User: The target is a DUF488 domain-containing protein from a Candidatus Bathyarchaeota archaeon.

Target sequence: MVKVYTIGYAEREISDFINILKKHNVTVLVDIRRFPKSKYPAFEKENLKSILKKNGLKYVFLGESLGGFVKGGYEKYMKTQKFRDGFKVLLDLIEKETVMLMCREKKAKYCHRRFIANLLEKLGVKVIHL

Starting antibody Fv: VH: EVQLVQSGAEVKKPGSSVKVSCKASGGSISKSYISWVRQAPGQGLEWMGVIIHIYDIINYAQKFQGRVTITADESTSTAYMELSSLRSEDTAVYYCARREYDDETGISKEYWGQGTLVTVSS VL: NFMLTQPHSVSESPGKTVTISCTRSSGSIVRFPVQWYQQRPGSAPTTVIYDNDKRASGVPDRFSGSIDSSSNSASLTISGLKTEDEADYYCQSLDVSNIVYVFGGGTKLTVL

Folding the sequences together gives this model.
Amino acid sequence: MVKVYTIGYAEREISDFINILKKHNVTVLVDIRRFPKSKYPAFEKENLKSILKKNGLKYVFLGESLGGFVKGGYEKYMKTQKFRDGFKVLLDLIEKETVMLMCREKKAKYCHRRFIANLLEKLGVKVIHL
Amino acid sequence: EVQLVQSGAEVKKPGSSVKVSCKASGGSISKSYISWVRQAPGQGLEWMGVIIHIYDIINYAQKFQGRVTITADESTSTAYMELSSLRSEDTAVYYCARREYDDETGISKEYWGQGTLVTVSS
Amino acid sequence: NFMLTQPHSVSESPGKTVTISCTRSSGSIVRFPVQWYQQRPGSAPTTVIYDNDKRASGVPDRFSGSIDSSSNSASLTISGLKTEDEADYYCQSLDVSNIVYVFGGGTKLTVL
Repeated sequence: MVKVYTIGYAEREISDFINILKKHNVTVLVDIRRFPKSKYPAFEKENLKSILKKNGLKYVFLGESLGGFVKGGYEKYMKTQKFRDGFKVLLDLIEKETVMLMCREKKAKYCHRRFIANLLEKLGVKVIHL
Repeated sequence: EVQLVQSGAEVKKPGSSVKVSCKASGGSISKSYISWVRQAPGQGLEWMGVIIHIYDIINYAQKFQGRVTITADESTSTAYMELSSLRSEDTAVYYCARREYDDETGISKEYWGQGTLVTVSS
Repeated sequence: NFMLTQPHSVSESPGKTVTISCTRSSGSIVRFPVQWYQQRPGSAPTTVIYDNDKRASGVPDRFSGSIDSSSNSASLTISGLKTEDEADYYCQSLDVSNIVYVFGGGTKLTVL
């Protein structure tokens, strides 16, 4: 049974982060940050994409459609067409890849990724928060 | 305990529409996964579509696109399935099913309505 | 888009073991959970197996589910067959990209 993983990069060195992805046989990292910037250079969007590529891993940015920091809260945002368009892309990736969803927060409960995870579970897709 | 009670049997003429109700007991249906499944006489189960009302997620099997409408009314805890342009081949028992996911335990539970016979005849 | 193919019927004697197969036509069966449903004549379906191999509440231990990646199939195995097990059995799986659930064609189990 396929599992979707979620992770936050906070308090993780890039080498440990890559090792976690490899340990779980992740094939694509899906970046769901609204603003894919970081004070840690390795987690800046373009740097992260390059590092992942060097390690044989794919990078997909869905922050414009699945990102947090939305007016009226994330559950209301999930009713929008923009969310649904991004969610469809995510489902297509889940069909054929081993997906890791990434945002900053260490714990999923403080991140909008928890709402995406709950929706996936309702559809019968298993999710593990790392 | 969750129970799903469906509306009674209906006899319909070809070309008309039918709307089957599915009333849930035991709480809100807005976060529930509600699906509709039909079974023609002597045939297997056929999935028609799904609603997850809180997210406005509504999807239909391709076969029923354009003829089926699935809705929910949170205030009455009732889901509906409407099938239009009825033909004799639509004679079937129509079921609603409710799936609950408990995010603390990871347990999934599923409940089925008693079924609604819809007969399409001239 | 995929189909789930089941045998039309199987039969076996009380006390014996039967296996009902469910073969997925495209995409991998192992990636998404398979459910199994039992339907007695005149009744609504009930879940017997969810998430490939988990028994629903109240389902006896003699019901088990499994997945075989090499044949791209799921199986429902019923050991210690009882006459009350005589029913129709359906597998189900998710077309995740389209948010569509697919049923197998169903298998009539006769207990002789």

Reply: All structures and binding effects discussed here are computed predictions, not measurements.

User: Numbering sequentially along the heavy chain (HC) and light chain (LC), what does LC Y101W in CDR-L3 do?

Reply: It is predicted to be neutral, so the start remains the incumbent. LC Tyr101 hydrogen-bonds to the backbone of target Leu123, which tryptophan only grazes, and HC Ile52 also loses its packing against target Lys122. Neither contact appears essential here.

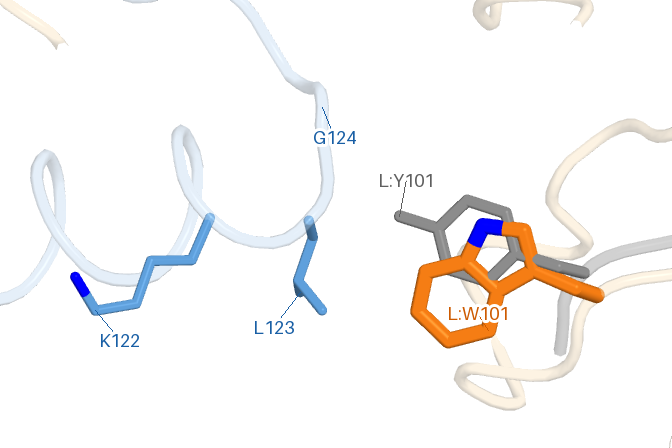
LC Y101W beside target Lys122, Leu123 and Gly124, with the old side chain gray, the new one orange and target residues blue. Dashes in these pictures mark polar contacts in a single prediction; the text counts only contacts that most of the models share.

User: What about HC K31F/D56R with LC S97D?

Reply: This is a far poorer predicted binder and is dropped. In the incumbent, HC Lys31 brushes target Lys122, HC Asp56 rests against target Lys79, and LC Ser97 hydrogen-bonds to target Lys88 and Asp92. The variant cannot be placed reliably. Like charges near target Lys79 and Asp92 could be responsible, but no substitution is isolated.

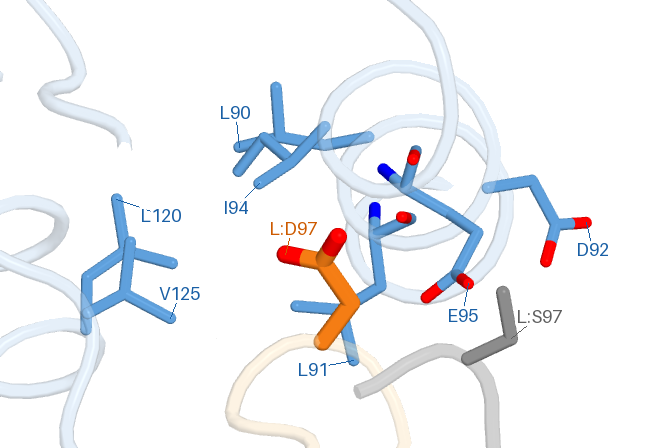
LC S97D, laid onto the earlier design's pose, near target Leu91, Asp92 and Glu95.

User: And LC V30G in CDR-L1?

Reply: It is predicted to bind better and becomes the incumbent. Valine's backbone hydrogen bond with target Met1 disappears, while LC Phe32 gains packing against target Val125. Glycine's flexibility may let the loop settle more favorably.

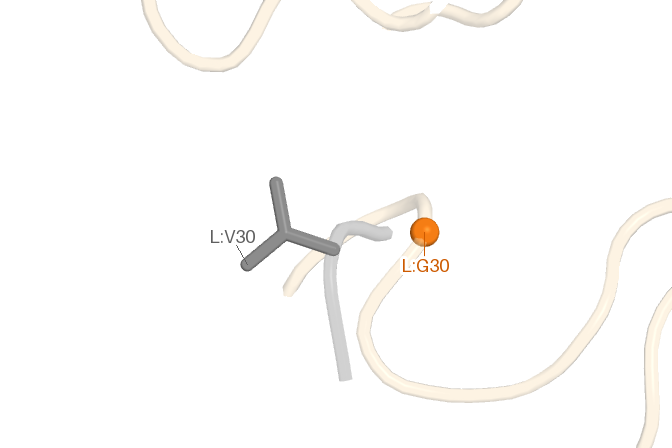
LC V30G, with no target residue close enough to be drawn.

User: How does LC S97Y in CDR-L3 fare?

Reply: It is predicted to weaken binding, so serine stays. Tyrosine keeps the backbone hydrogen bond to target Lys88 and lies against target Lys88, Leu91 and Asp92, but loses serine's hydrogen bond to that aspartate. A small, well-placed hydroxyl seems worth more than added bulk.

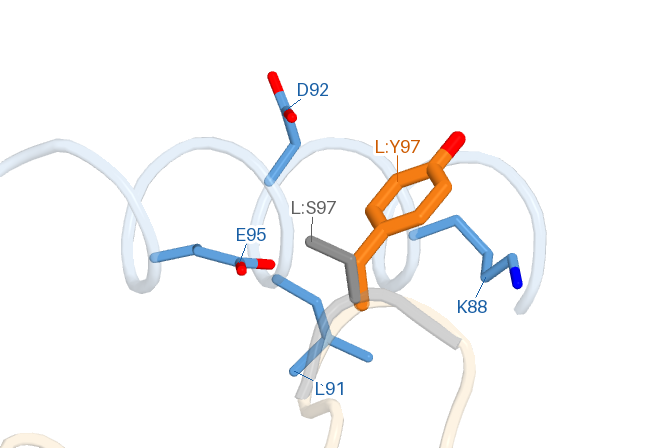
LC S97Y with target Lys88, Leu91, Asp92 and Glu95.

User: What happens with HC D56L in CDR-H2?

Reply: Predicted binding is about the same, and aspartate stays. A backbone hydrogen bond to target Arg84 gives way to leucine packing against target Lys79, apparently an even trade.

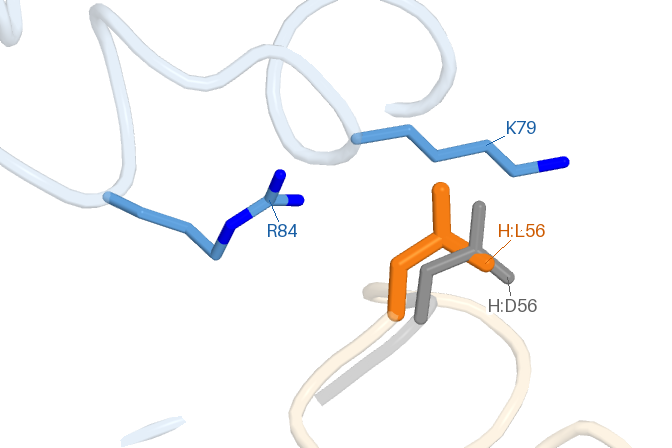
HC D56L with target Lys79 and Arg84.

User: And HC Y33R in CDR-H1?

Reply: This is a far better predicted binder and the new incumbent. Tyrosine hardly reaches target Lys122, whereas arginine hydrogen-bonds to the backbones of target Lys122 and Leu123. These residues end a helix, where exposed carbonyls suit a long, positively charged donor, which probably explains the gain.

Elsewhere, HC Ile52 now meets target Leu123 and LC Gly30 forms a backbone bond with target Met1. HC Ile57 loses its packing against target Leu119, as does LC Phe32 against target Val125.

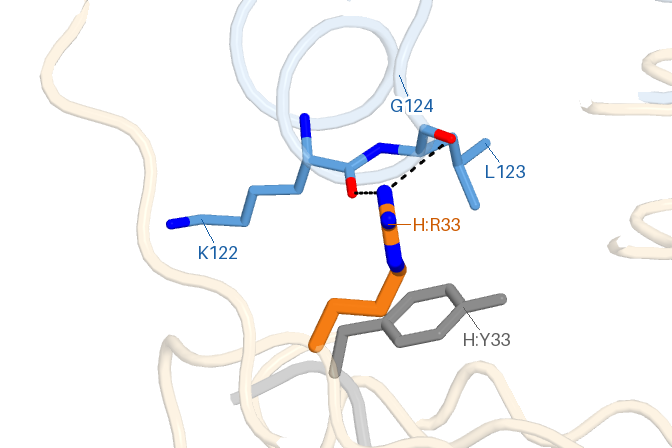
HC Y33R with target Lys122, Leu123 and Gly124.

User: What does HC Y55F with LC R31Y/S97R do?

Reply: The combination is predicted to be deleterious and is not kept. HC Phe55 preserves tyrosine's packing against target Met78, Leu119 and Lys122, adding a backbone bond to target Arg84. LC Arg97 trades serine's hydrogen bonds for a salt bridge with target Asp92 and contact with target Glu95.

LC Tyr31 lies along target Met1, Val2 and Lys3, giving up arginine's bonds to the target backbone at Val2, Ile94, Glu95 and Glu97. The salt bridge from LC Arg24 to target Glu95 also goes. This CDR-L1 disruption is a plausible cause, though the step cannot separate the substitutions.

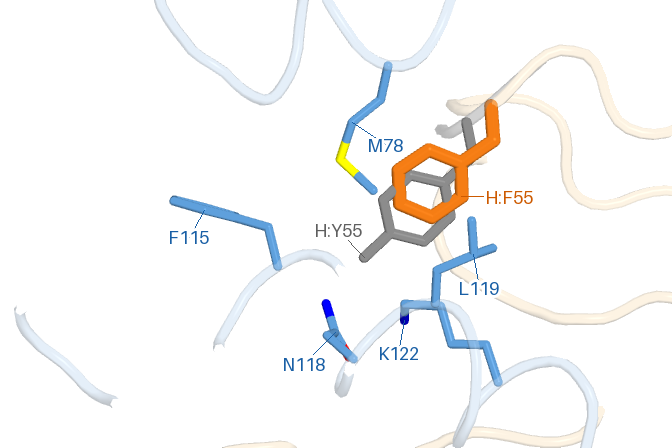
HC Y55F with target Met78, Phe115, Leu119 and Lys122.

User: How about HC R33K/D56N with LC Y101F?

Reply: It is predicted to bind worse, so the incumbent stands. HC Asn56 keeps aspartate's contacts, but HC Lys33 and LC Phe101 both lose their hydrogen bonds to the target's helix end, and LC Arg24 loses its salt bridge. Lysine may be a poor stand-in for arginine's branched donor group, although it is not tested alone.

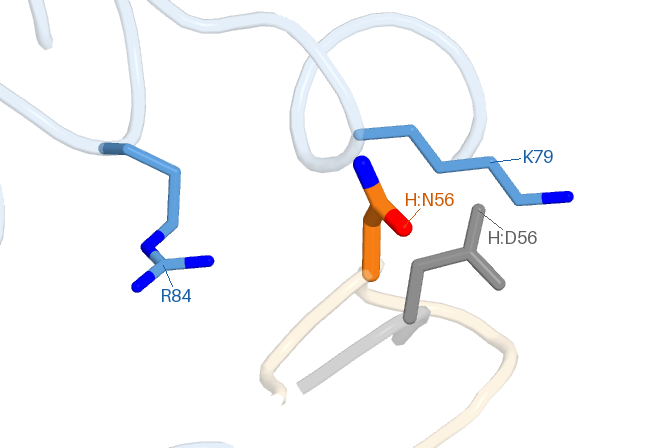
HC D56N with target Lys79 and Arg84.

User: What about LC R31F by itself?

Reply: It is predicted to weaken binding greatly, and arginine stays. Like tyrosine, phenylalanine rests on target Met1, Val2 and Lys3 and forfeits the bonds to the target backbone. Neighboring LC Arg24 and Phe32 disengage from target Glu95, and LC Gly30 loses its bond to target Met1. The helix end around target Ile94 and Glu95 seems to need hydrogen-bond donors that a phenyl ring cannot supply.

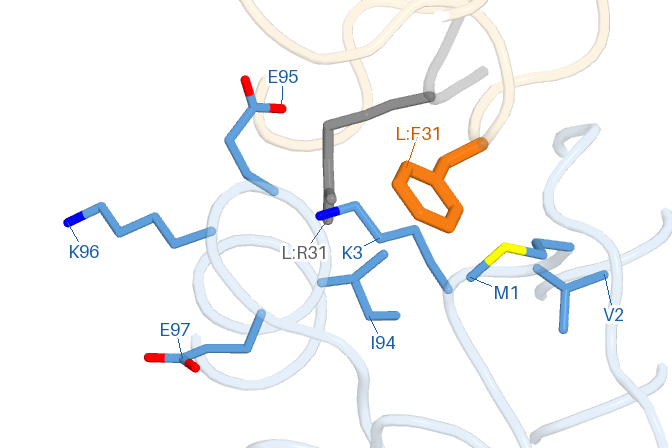
LC R31F with target Met1 to Lys3 and Ile94 to Glu97.

User: And LC D51G in CDR-L2?

Reply: The variant is a poorer predicted binder and is set aside. Aspartate forms a salt bridge with target Lys126, while glycine merely skims target Met1. LC Phe32 regains target Val125, but LC Gly30 loses its backbone bond. The missing charge pair is the simplest explanation.

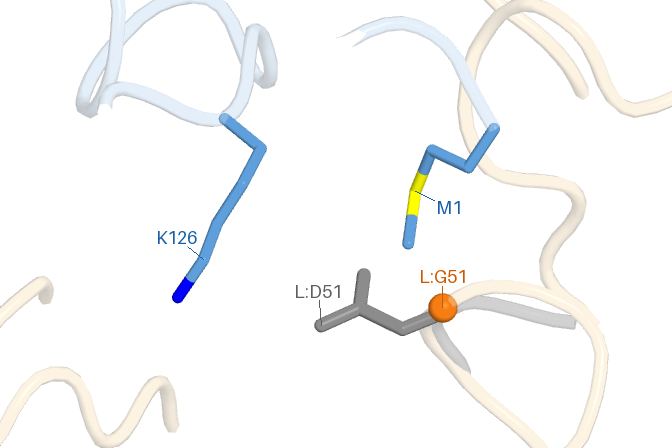
LC D51G with target Met1 and Lys126.

User: What comes of HC I52L/I57L with LC F32M?

Reply: Together they are predicted to strengthen binding, and all are carried forward. In CDR-H2, HC Leu52 retains packing against target Lys122 and Leu123, while HC Leu57 extends a faint contact with target Leu119 to Arg84 and Leu123. In CDR-L1, LC Met32 sits against target Val125, where phenylalanine met target Ile94 and Glu95.

LC Val96 gains packing against target Ile94 and LC Gly30 bonds to the backbone of target Val2, though HC Asp103 approaches the like-charged target Glu121. A better hydrophobic fit is plausible, but no single substitution earns the credit.

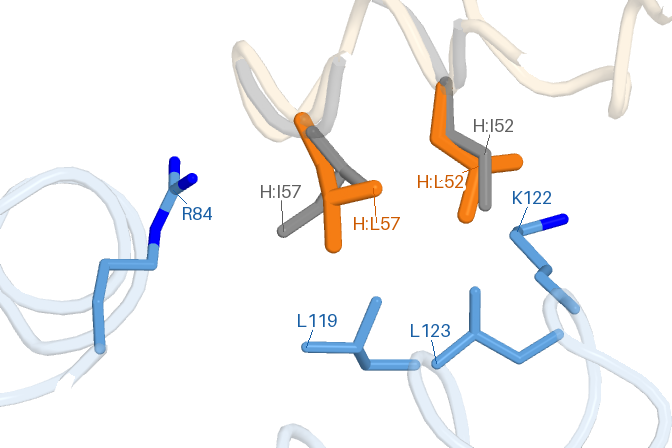
HC I52L/I57L with target Arg84, Leu119, Lys122 and Leu123.

User: What does HC L57D do?

Reply: It is predicted to be strongly deleterious, so leucine stays. Both residues touch the target only lightly, so their own contacts hardly explain the size of the effect. LC Met32 and Pro33 gain packing, but backbone hydrogen bonds vanish from HC Lys31, HC Tyr55 and LC Gly30 to target Lys122, Arg84 and Val2, respectively. A carboxylate beside target Leu119 may be costly to desolvate and shift the pose.

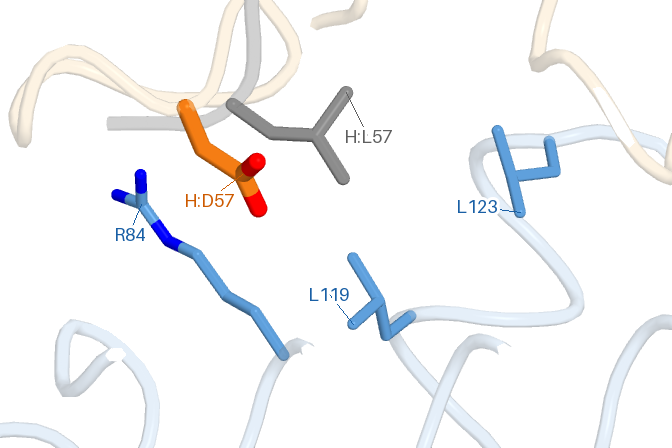
HC L57D with target Arg84, Leu119 and Leu123.

User: And HC D103S in CDR-H3?

Reply: This step is predicted to be neutral, leaving the incumbent unchanged. Serine removes the negative charge near target Glu121 and makes little contact itself. That repulsion is perhaps weak or screened by solvent.

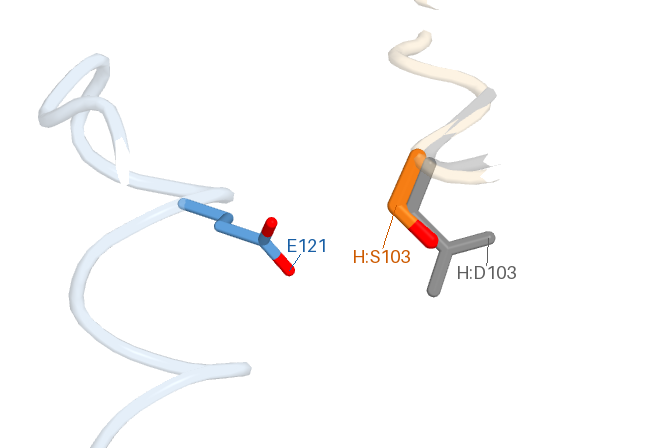
HC D103S with target Glu121.

User: How does HC Y101F with LC S97N/Y101P fare?

Reply: It is predicted to bind far worse and is dropped. In the incumbent, HC Tyr101 in CDR-H3 grazes target Glu121 and Lys126, LC Ser97 bonds to target Lys88 and Asp92, and LC Tyr101 bonds to target Leu123. The variant yields no dependable binding geometry to compare. Proline might distort CDR-L3, but the cause is unresolved.

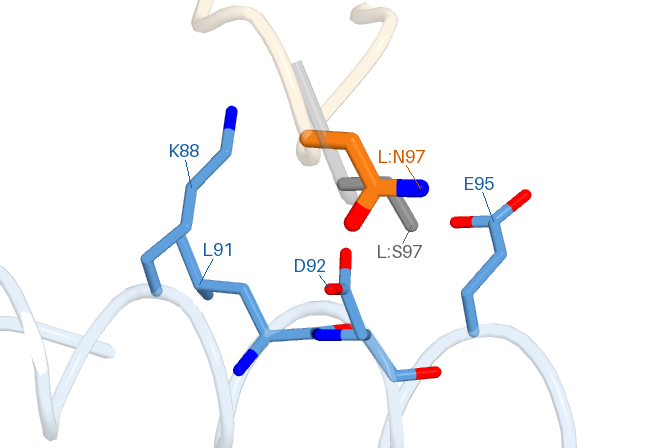
LC S97N with target Lys88, Leu91, Asp92 and Glu95.

User: What about LC G30E/L94I/I99L?

Reply: This is a poorer predicted binder, so the incumbent holds. LC Glu30 keeps the backbone bond with target Val2, and LC Leu99 in CDR-L3 still meets target Leu91 and Leu123. However, LC Ile94 lacks leucine's slight contact with target Val125, and LC Met32 loses its packing there too. Looser coverage of that valine may matter, even as HC Asp103 moves away from target Glu121, but the substitutions cannot be separated.

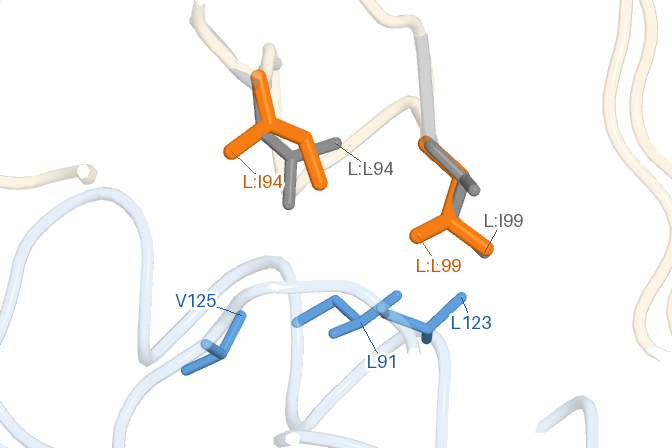
LC L94I/I99L with target Leu91, Leu123 and Val125.

User: Which design is best overall?

Reply: The incumbent carrying HC Y33R/I52L/I57L and LC V30G/F32M is predicted to bind far better than the start, with a confidently modelled interface.

Its sequence: VH: EVQLVQSGAEVKKPGSSVKVSCKASGGSISKSRISWVRQAPGQGLEWMGVILHIYDLINYAQKFQGRVTITADESTSTAYMELSSLRSEDTAVYYCARREYDDETGISKEYWGQGTLVTVSS VL: NFMLTQPHSVSESPGKTVTISCTRSSGSIGRMPVQWYQQRPGSAPTTVIYDNDKRASGVPDRFSGSIDSSSNSASLTISGLKTEDEADYYCQSLDVSNIVYVFGGGTKLTVL

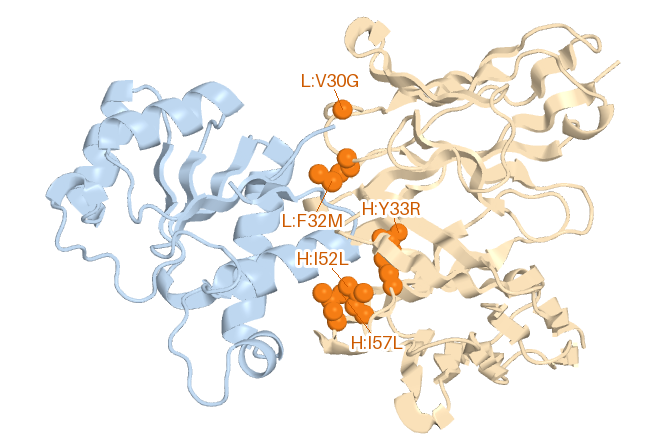
The whole final complex, with the target pale blue, the binder pale orange and side chains that differ from the start as orange spheres.

User: What does this target want from a binder?

Reply: The predictions most clearly favor HC Arg33 and LC Arg31, each donating hydrogen bonds to the target backbone at a helix end. They also favor acidic LC Asp51 opposite target Lys126, small polar LC Ser97 at target Asp92, and glycine over valine at LC position 30. Hydrophobic HC Leu52, HC Leu57 and LC Met32 are favored as a group around target Leu119, Leu123 and Val125.

They argue against aromatics replacing either arginine, tyrosine at LC position 97, and especially aspartate at HC position 57. HC D56L, HC D103S and LC Y101W appear tolerated but offer no predicted gain.